Designing a minibinder against a winged helix-turn-helix regulator

The target is a bacterial winged helix-turn-helix transcriptional regulator.

Target sequence: MISFQEAEIRSNIIKALAHPVRLMIVDLLQNGERPFSEINSTFHFDKSTVSKHLLVLKEAGIVSSRKNGHDMIYQLEVPCVTDFFGCVTAVIENNVRRQQVCLCKR

Starting binder sequence: GWLREVIAEVAERARGDRRLGRVVRRYGATIARWALEWAEEQAESEGAPPEEVVSRERFERFVVALYEEFLEVHADELAALQ

Here is the predicted structure of the unmutated complex.
């Protein structure tokens, strides 16, 4: 069994994914690296708000960036995050099935 | 608590830095707000104040990273000031 300290470290990484905007950014990046301007254009937020979310992902080690001339280019550091989304989707589907069964039994 | 002390210390260092001085003047208040929000977010599910959940060192690194990220992302806006 993992220690409480190990669980805290894992929890902090998972917390970085616990926001709709950050999940959308990760989803966008799973198909390849993107410049900041493209990521920013996907949302109706100001530049500072998008930049903050990217930094939260960078601090956790999920995303990294590099300078390419005048652009900042962002990429997933850990591509296997898509396997995690598959697990989340399975939970969502199972929850829907359980709710449908409960409603039917009435 | 010490969160605001770290924010002030990093801002003072950034004011003395040739690259970051403009970031402090234009975005210092925004960075302070985001840094505090980030710390609160770390503590959200813990039932404890952020000062007990986030180490001083980790918080300082995040504040510094905010300044550096804003420098790069807002390069055009910052260049126009000089």
């Amino acid at each position: 069994m993992i220690s409480f300290q190990e669980a805290e470290i894992r929890s902090n990484i998972i917390k970085a994914l616990a926001h709709p905007v950050r999940l959308m950014i990760v989803d966008l990046l799973q198909n390849g690296e993107r410049p900041f301007s493209e990521i920013n254009s996907t949302f109706h937020f100001d530049k500072s708000t998008v930049s903050k979310h990217l930094l939260v992902l960078k601090e956790a080690g999920i995303v990294s960036s590099r300078k390419n001339g005048h652009d900042m280019i962002y990429q997933l550091e850990v591509p296997c995050v898509t396997d995690f989304f598959g697990c989340v989707t399975a939970v969502i589907e199972n929850n829907v099935r359980r709710q449908q069964v409960c409603l039917c039994k009435r | 608590g010490w969160l605001r002390e770290v924010i002030a210390e990093v801002a003072e260092r950034a004011r003395g830095d040739r690259r970051l001085g403009r970031v402090v003047r234009r975005y210092g208040a925004t960075i302070a707000r985001w840094a505090l929000e980030w710390a609160e977010e770390q503590a959200e599910s813990e039932g404890a104040p952020p000062e007990e959940v986030v180490s001083r060192e980790r918080f300082e690194r995040f504040v510094v990273a905010l300044y550096e990220e804003f420098l790069e992302v807002h390069a055009d806006e910052l260049a126009a000031l000089q």

Every structure and every change in binding described here comes from computation, not from measurement.

1. The binder mutations p.Asp76Tyr + p.Glu77Asp leave predicted affinity about level with the starting design, our first reference. Both lie in helix 3. The shorter Asp77 keeps the salt bridge to target Lys47, and position 76 has no lasting contact before or after. Either acid appears able to serve this lysine. The reference changes only when a variant improves on it, so neither mutation is kept.

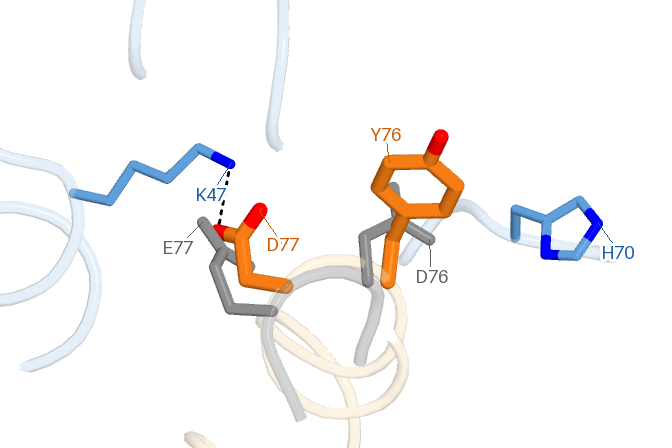
Binder p.Asp76Tyr + p.Glu77Asp, with old side chains in gray, new ones in orange, and target Lys47 and His70 in blue. The close-ups each come from a single predicted structure, whose polar contacts are dashed; the discussion ignores those that don't recur across predictions.

2. With p.Glu69Lys + p.Phe70Arg, predicted affinity falls sharply. In helix 3 of the reference, Glu69 forms a salt bridge with target Lys58 and a hydrogen bond with target Tyr74, while Phe70 rests against target Ser48. The variant cannot be placed reliably, so its contacts are unknown. Repulsion between the new positive charges and a lysine-rich surface is a plausible cause.

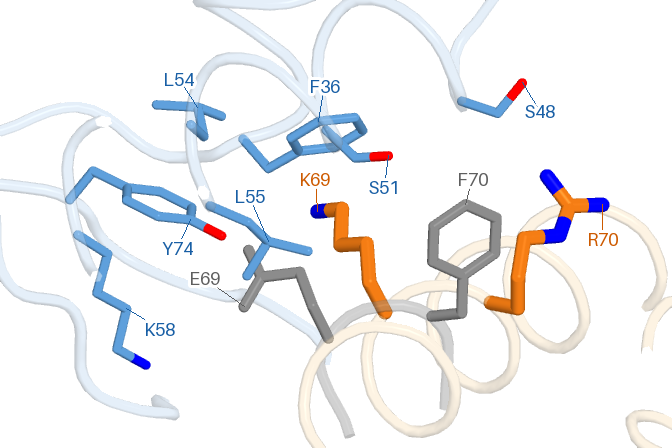
Binder p.Glu69Lys + p.Phe70Arg, with target residues including Ser48, Lys58 and Tyr74.

3. The mutation p.Phe70Trp is predicted to be harmless, with no clear gain. Tryptophan lies against target Ser48 just as phenylalanine does. There seems to be room for a larger ring, but it finds no new partner.

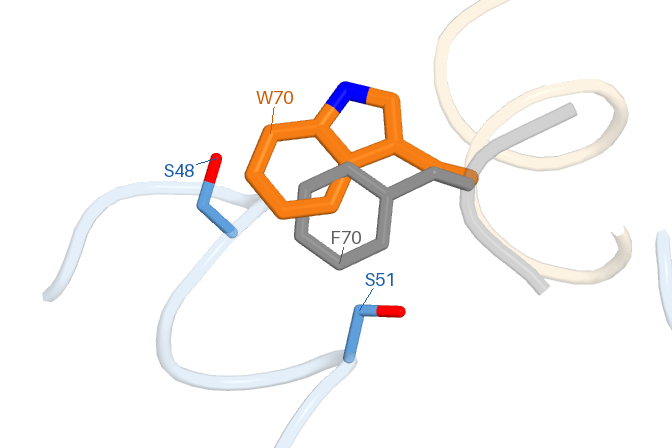
Binder p.Phe70Trp beside target Ser48 and Ser51.

4. The pair p.Trp38Ala + p.Glu69Arg is expected to reduce affinity greatly. It removes a helix 2 ring that covers target Val56 and Glu59, and reverses the charge facing target Lys58. No dependable binding arrangement emerges, and either mutation could be responsible.

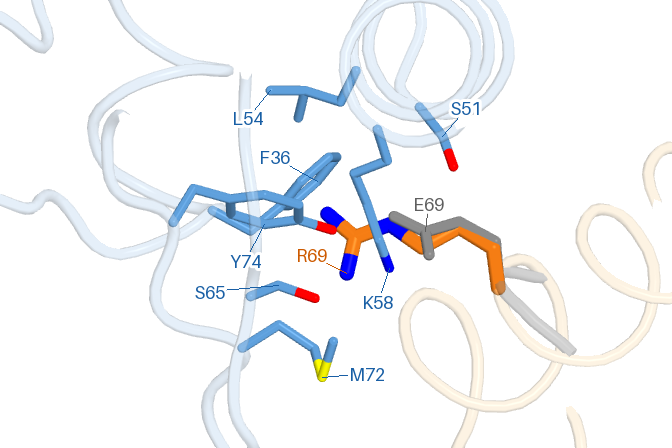
Binder p.Glu69Arg, laid onto the reference pose, with target residues including Ser51, Lys58 and Tyr74.

5. Predicted affinity holds roughly steady with p.Ala65Leu + p.Phe70Tyr. In binder helix 3, Ala65 sits against target Leu55, whereas the larger leucine only grazes it. Binder Tyr70 stays on target Ser48 and adds a hydrogen bond to its backbone, but binder His74 loses its own bond to that serine. These gains and losses may cancel, and the starting design remains the reference.

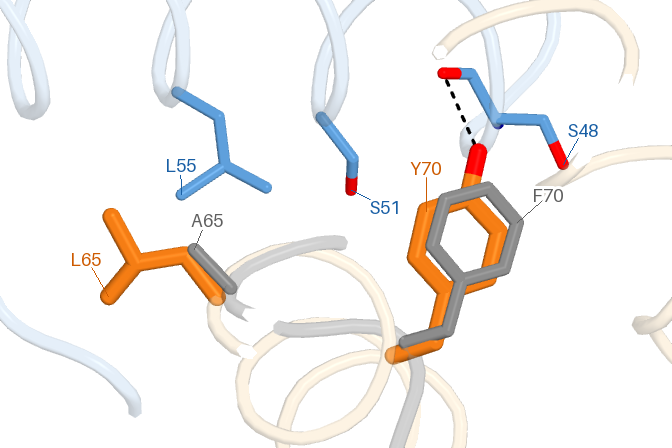
Binder p.Ala65Leu + p.Phe70Tyr with target Ser48, Ser51 and Leu55.

6. With p.His74Phe, predicted affinity rises sharply. In binder helix 3, His74 leans on target Lys47 and hydrogen-bonds to target Ser48. Phenylalanine gives up that bond and lies against both residues. A nonpolar ring probably suits the lysine's hydrocarbon stem, and it costs less to remove from water than histidine does. This variant becomes the reference.

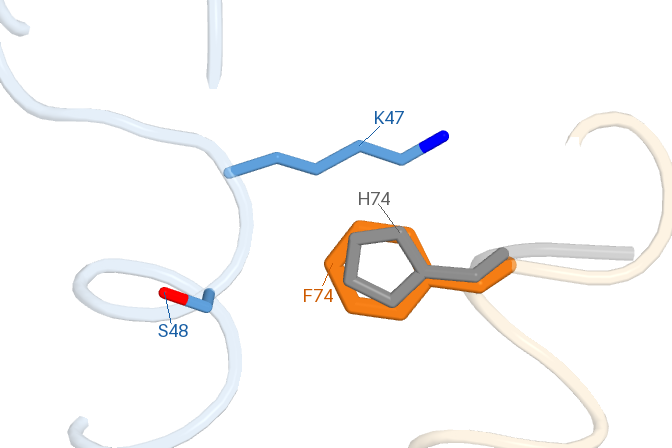
Binder p.His74Phe beside target Lys47 and Ser48.

7. The mutation p.Arg58Glu is predicted to be very harmful. Arg58, in binder helix 3, forms a salt bridge with target Glu59. The new glutamate has no stable partner, and the binder sits differently on the target. Turning an attractive charge pair into a repulsive one may explain the shift.

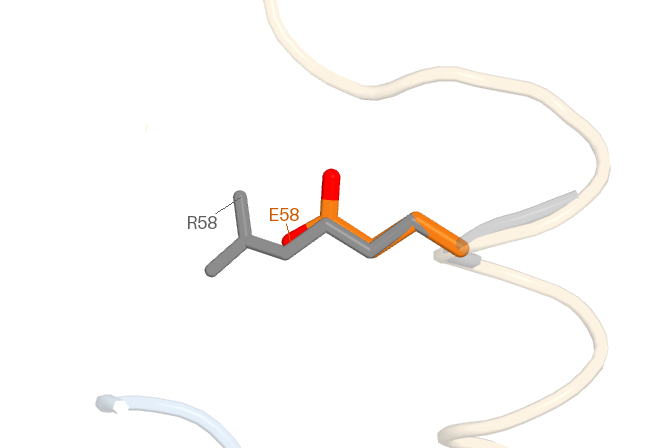
Binder p.Arg58Glu, with the old binder laid onto the new pose and no target residue near enough to draw.

8. For p.Ala11Ser + p.Trp34His, predicted affinity falls. Binder position 11, in helix 1, makes no persistent contact in either form. In helix 2, Trp34 lies over target Thr49 and Lys52. The variant binds in a different arrangement, with His34 hydrogen-bonding to target Ser51 and touching target Leu55. The effects of the two mutations cannot be separated, and neither is kept from this variant.

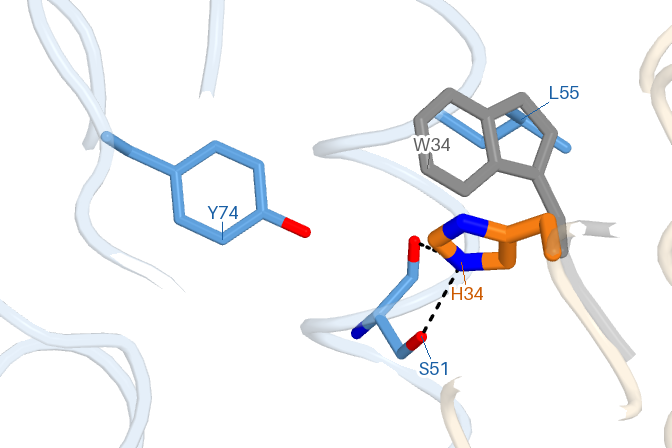
Binder p.Trp34His, with the old binder laid onto the new pose, near target Ser51, Leu55 and Tyr74.

9. For p.Arg4Leu + p.Trp34His, predicted affinity rises substantially. Binder His34 retains the tryptophan's contacts with target Thr49 and Lys52, and also touches and hydrogen-bonds to target Ser48, so a small polar ring may suit this polar patch. Elsewhere, binder Leu66, Val73 and Asp76 gain contacts with target Lys52, Ser51 and His70, respectively, while the salt bridges from binder Glu41 to target Lys52 and from binder Arg58 to target Glu59 disappear. Position 4, in binder helix 1, has no steady contact either way, so contacts do not explain why His34 fares so differently here and in variant 8. The credit belongs to the pair, and both mutations join Phe74 in the new reference.

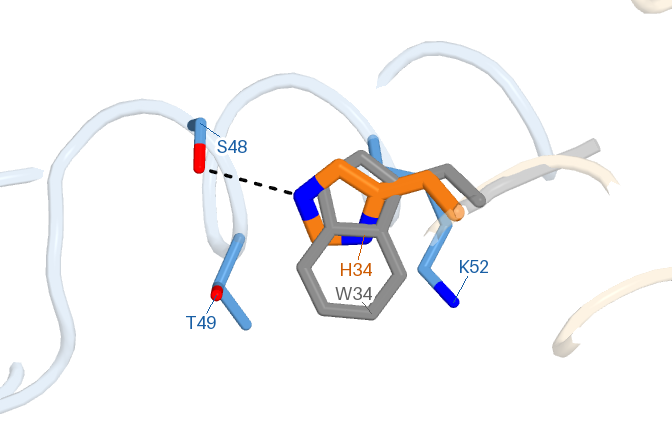
Binder p.Trp34His with target Ser48, Thr49 and Lys52.

10. Applied to this reference, p.Arg58Glu is expected to reduce affinity severely. Binder Arg58 now only brushes target Asn12, yet glutamate again finds no partner and the binder again shifts. Loss of a salt bridge therefore cannot explain both results. A negative charge here may be unfavorable in itself.

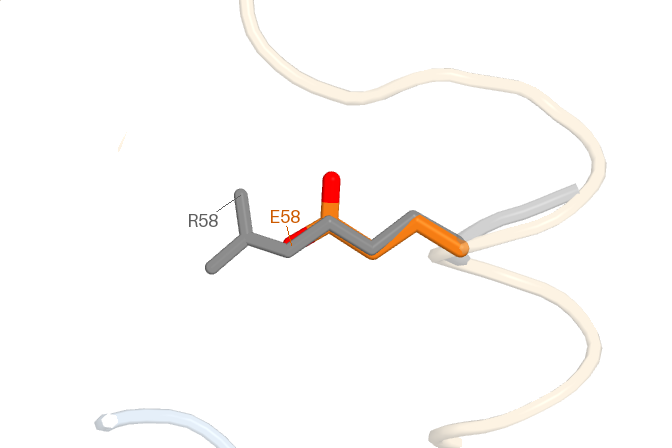
Binder p.Arg58Glu, with the previous binder superimposed on the new pose and no target residue within drawing range.

11. Predicted affinity is essentially unchanged by p.Ser45Thr. Both small hydroxyl side chains merely skim target Lys15 from binder helix 2. The added methyl group seems to matter little, and the reference keeps serine.

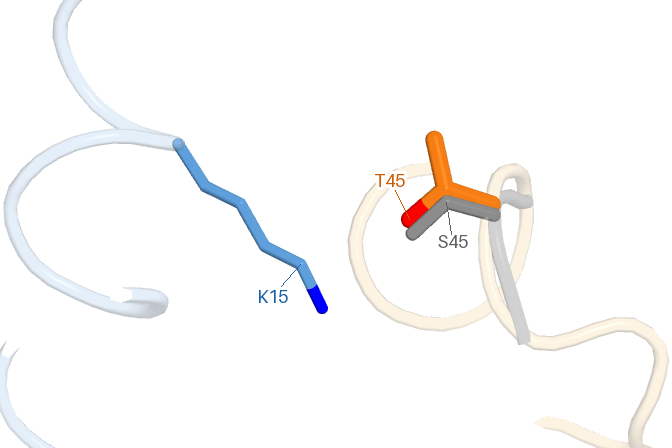
Binder p.Ser45Thr beside target Lys15.

12. The combination p.Glu69Gln + p.Phe74Leu is predicted to be strongly harmful. Binder Gln69 hydrogen-bonds to target Ser51, Lys58 and Tyr74, but a neutral amide cannot preserve the salt bridge. Binder Leu74 loses the ring's hold on target Lys47 and Ser48, and its neighbor Val73 comes away from target Phe36 and Ser51. The missing charge and the missing ring could both contribute.

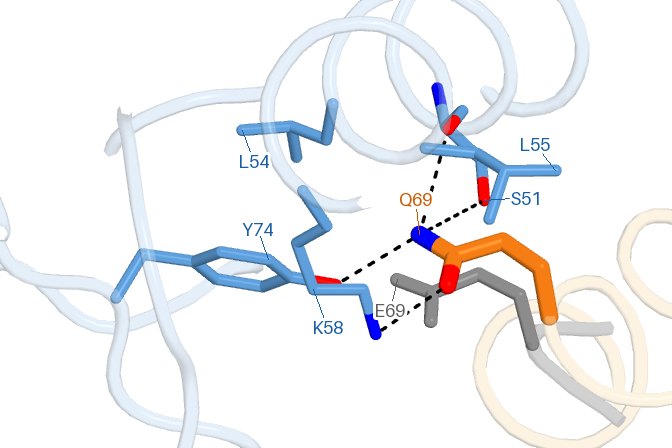
Binder p.Glu69Gln with target Ser51, Leu54, Leu55, Lys58 and Tyr74.

13. With p.Glu72Asp, predicted affinity falls steeply. Glu72, in binder helix 3, lies along target Lys67 and Met72 and forms a salt bridge with the lysine. Aspartate holds neither partner, and the binder settles differently. Since the charge is the same and the side chain is one carbon shorter, reach is the likely issue. Compare position 77, where the same shortening preserves the salt bridge.

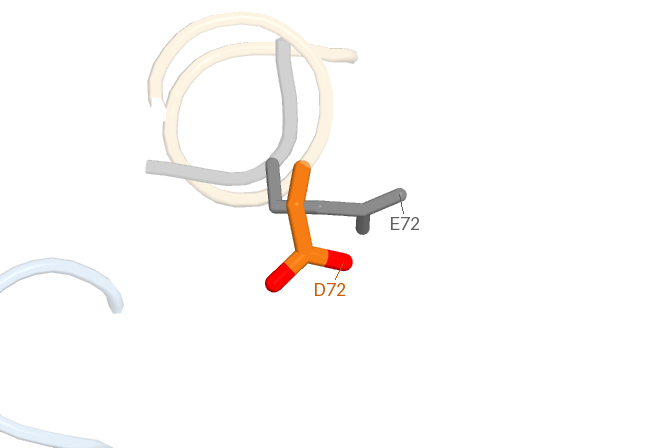
Binder p.Glu72Asp, with the old binder laid onto the new pose and no target residue close enough to show.

14. The mutation p.Val73Leu is expected to reduce affinity. Val73, in binder helix 3, nestles among target Phe36, Lys47 and Ser51. Leucine keeps the backbone hydrogen bond to target Lys47 but trades packing there for target Met72. Binder Glu69 and Asp76 also lose contact with target Leu55 and His70, respectively. Although other contacts form farther away, the extra bulk may disturb the local fit.

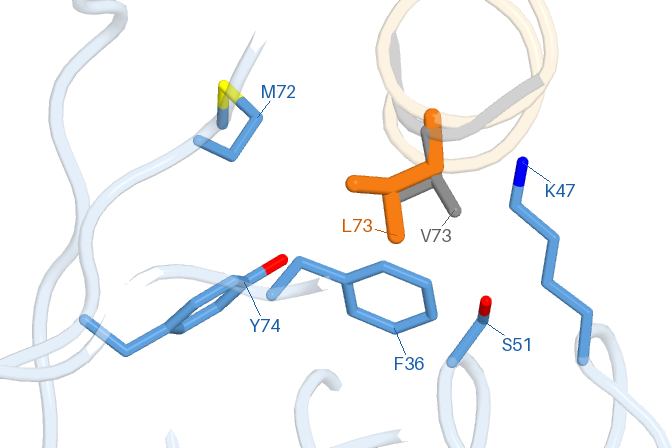
Binder p.Val73Leu among target Phe36, Lys47, Ser51, Met72 and Tyr74.

15. Predicted affinity falls by a wide margin with p.Glu69His. Histidine still touches target Leu55 and hydrogen-bonds to target Ser51, but the salt bridge to target Lys58 and the bond to target Tyr74 are gone. This variant isolates binder position 69, and it supports the inference that other polar contacts cannot stand in for the carboxylate.

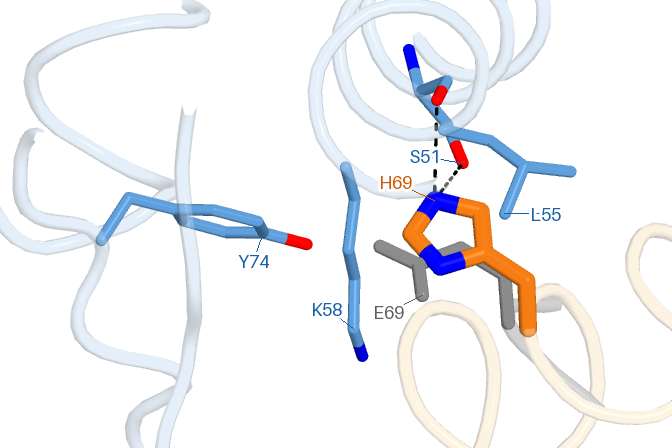
Binder p.Glu69His with target Ser51, Leu55, Lys58 and Tyr74.

16. Together, p.Glu41Ala + p.Glu69Tyr are predicted to be highly harmful. Alanine removes the salt bridge from binder helix 2 to target Arg22. Binder Tyr69 lies against target Ser51, Leu55 and Tyr74 and hydrogen-bonds to the last, but cannot pair its charge with target Lys58 as glutamate does, being neutral. The result fits the other position 69 variants, leaving the separate worth of Glu41 unknown.

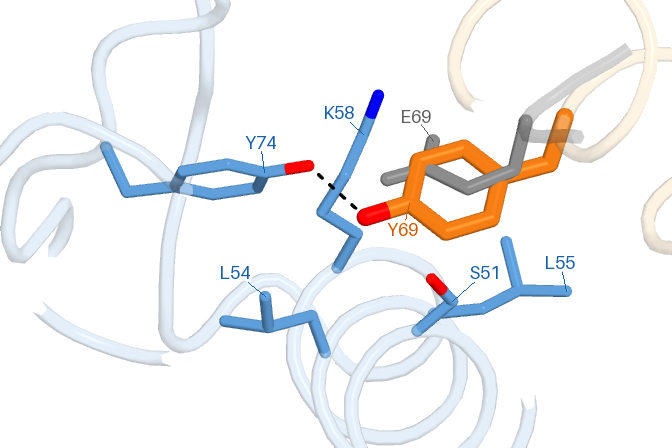
Binder p.Glu69Tyr with target Ser51, Leu54, Leu55, Lys58 and Tyr74.

17. The mutation p.Val73Tyr is expected to reduce affinity greatly. Tyrosine keeps valine's contacts with target Phe36 and Ser51 and reaches target Met72 and Tyr74, hydrogen-bonding to the latter. However, it no longer rests against target Lys47, and binder Glu72 loses contact with target Met72. As with leucine, crowding is a reasonable inference: touching more residues need not mean fitting better.

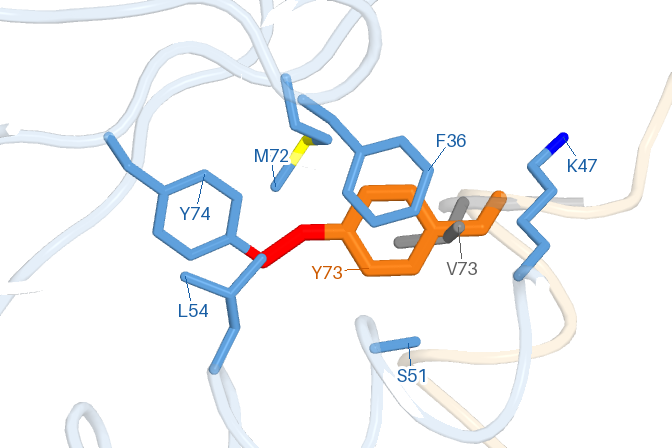
Binder p.Val73Tyr among target residues including Phe36, Lys47, Met72 and Tyr74.

The best design overall is variant 9, which carries p.Arg4Leu + p.Trp34His + p.His74Phe. Its predicted affinity is far above that of the start, and its interface is modelled with confidence.

Final binder sequence: GWLLEVIAEVAERARGDRRLGRVVRRYGATIARHALEWAEEQAESEGAPPEEVVSRERFERFVVALYEEFLEVFADELAALQ

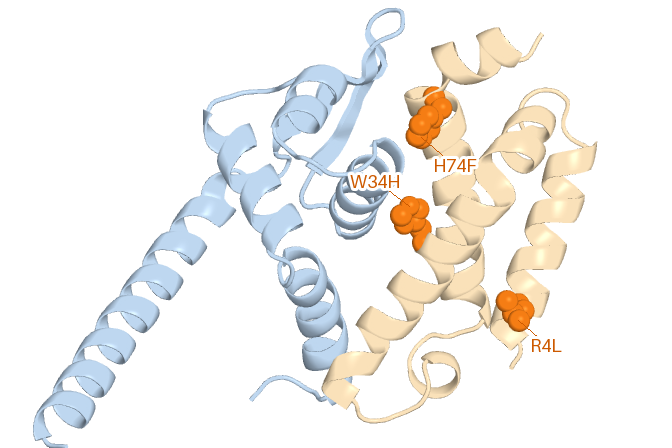
The final complex, with the target in pale blue, the binder in pale orange, and side chains that differ from the start as orange spheres.

Against this target, the predictions favor acidic side chains that reach its basic residues. The best evidence is for binder Glu69, facing target Lys58 and Tyr74, and binder Glu72, facing target Lys67. Binder Glu41, Glu46 and Glu77 pair with target Arg22, Lys15 and Lys47, respectively, though none is tested alone.

They also favor closely fitted nonpolar groups along binder helix 3: phenylalanine at 74 against target Lys47 and Ser48, and a compact valine at 73 beside target Phe36. Binder Phe62, Ala65 and Leu66 cover target Leu55, and position 70 accepts phenylalanine, tyrosine or tryptophan. In helix 2, histidine at 34 is favored when accompanied by leucine at 4.

The changes to avoid, by these predictions, are neutralizing or reversing the charge at binder position 69, shortening the acid at 72, enlarging the side chain at 73, and placing glutamate at 58.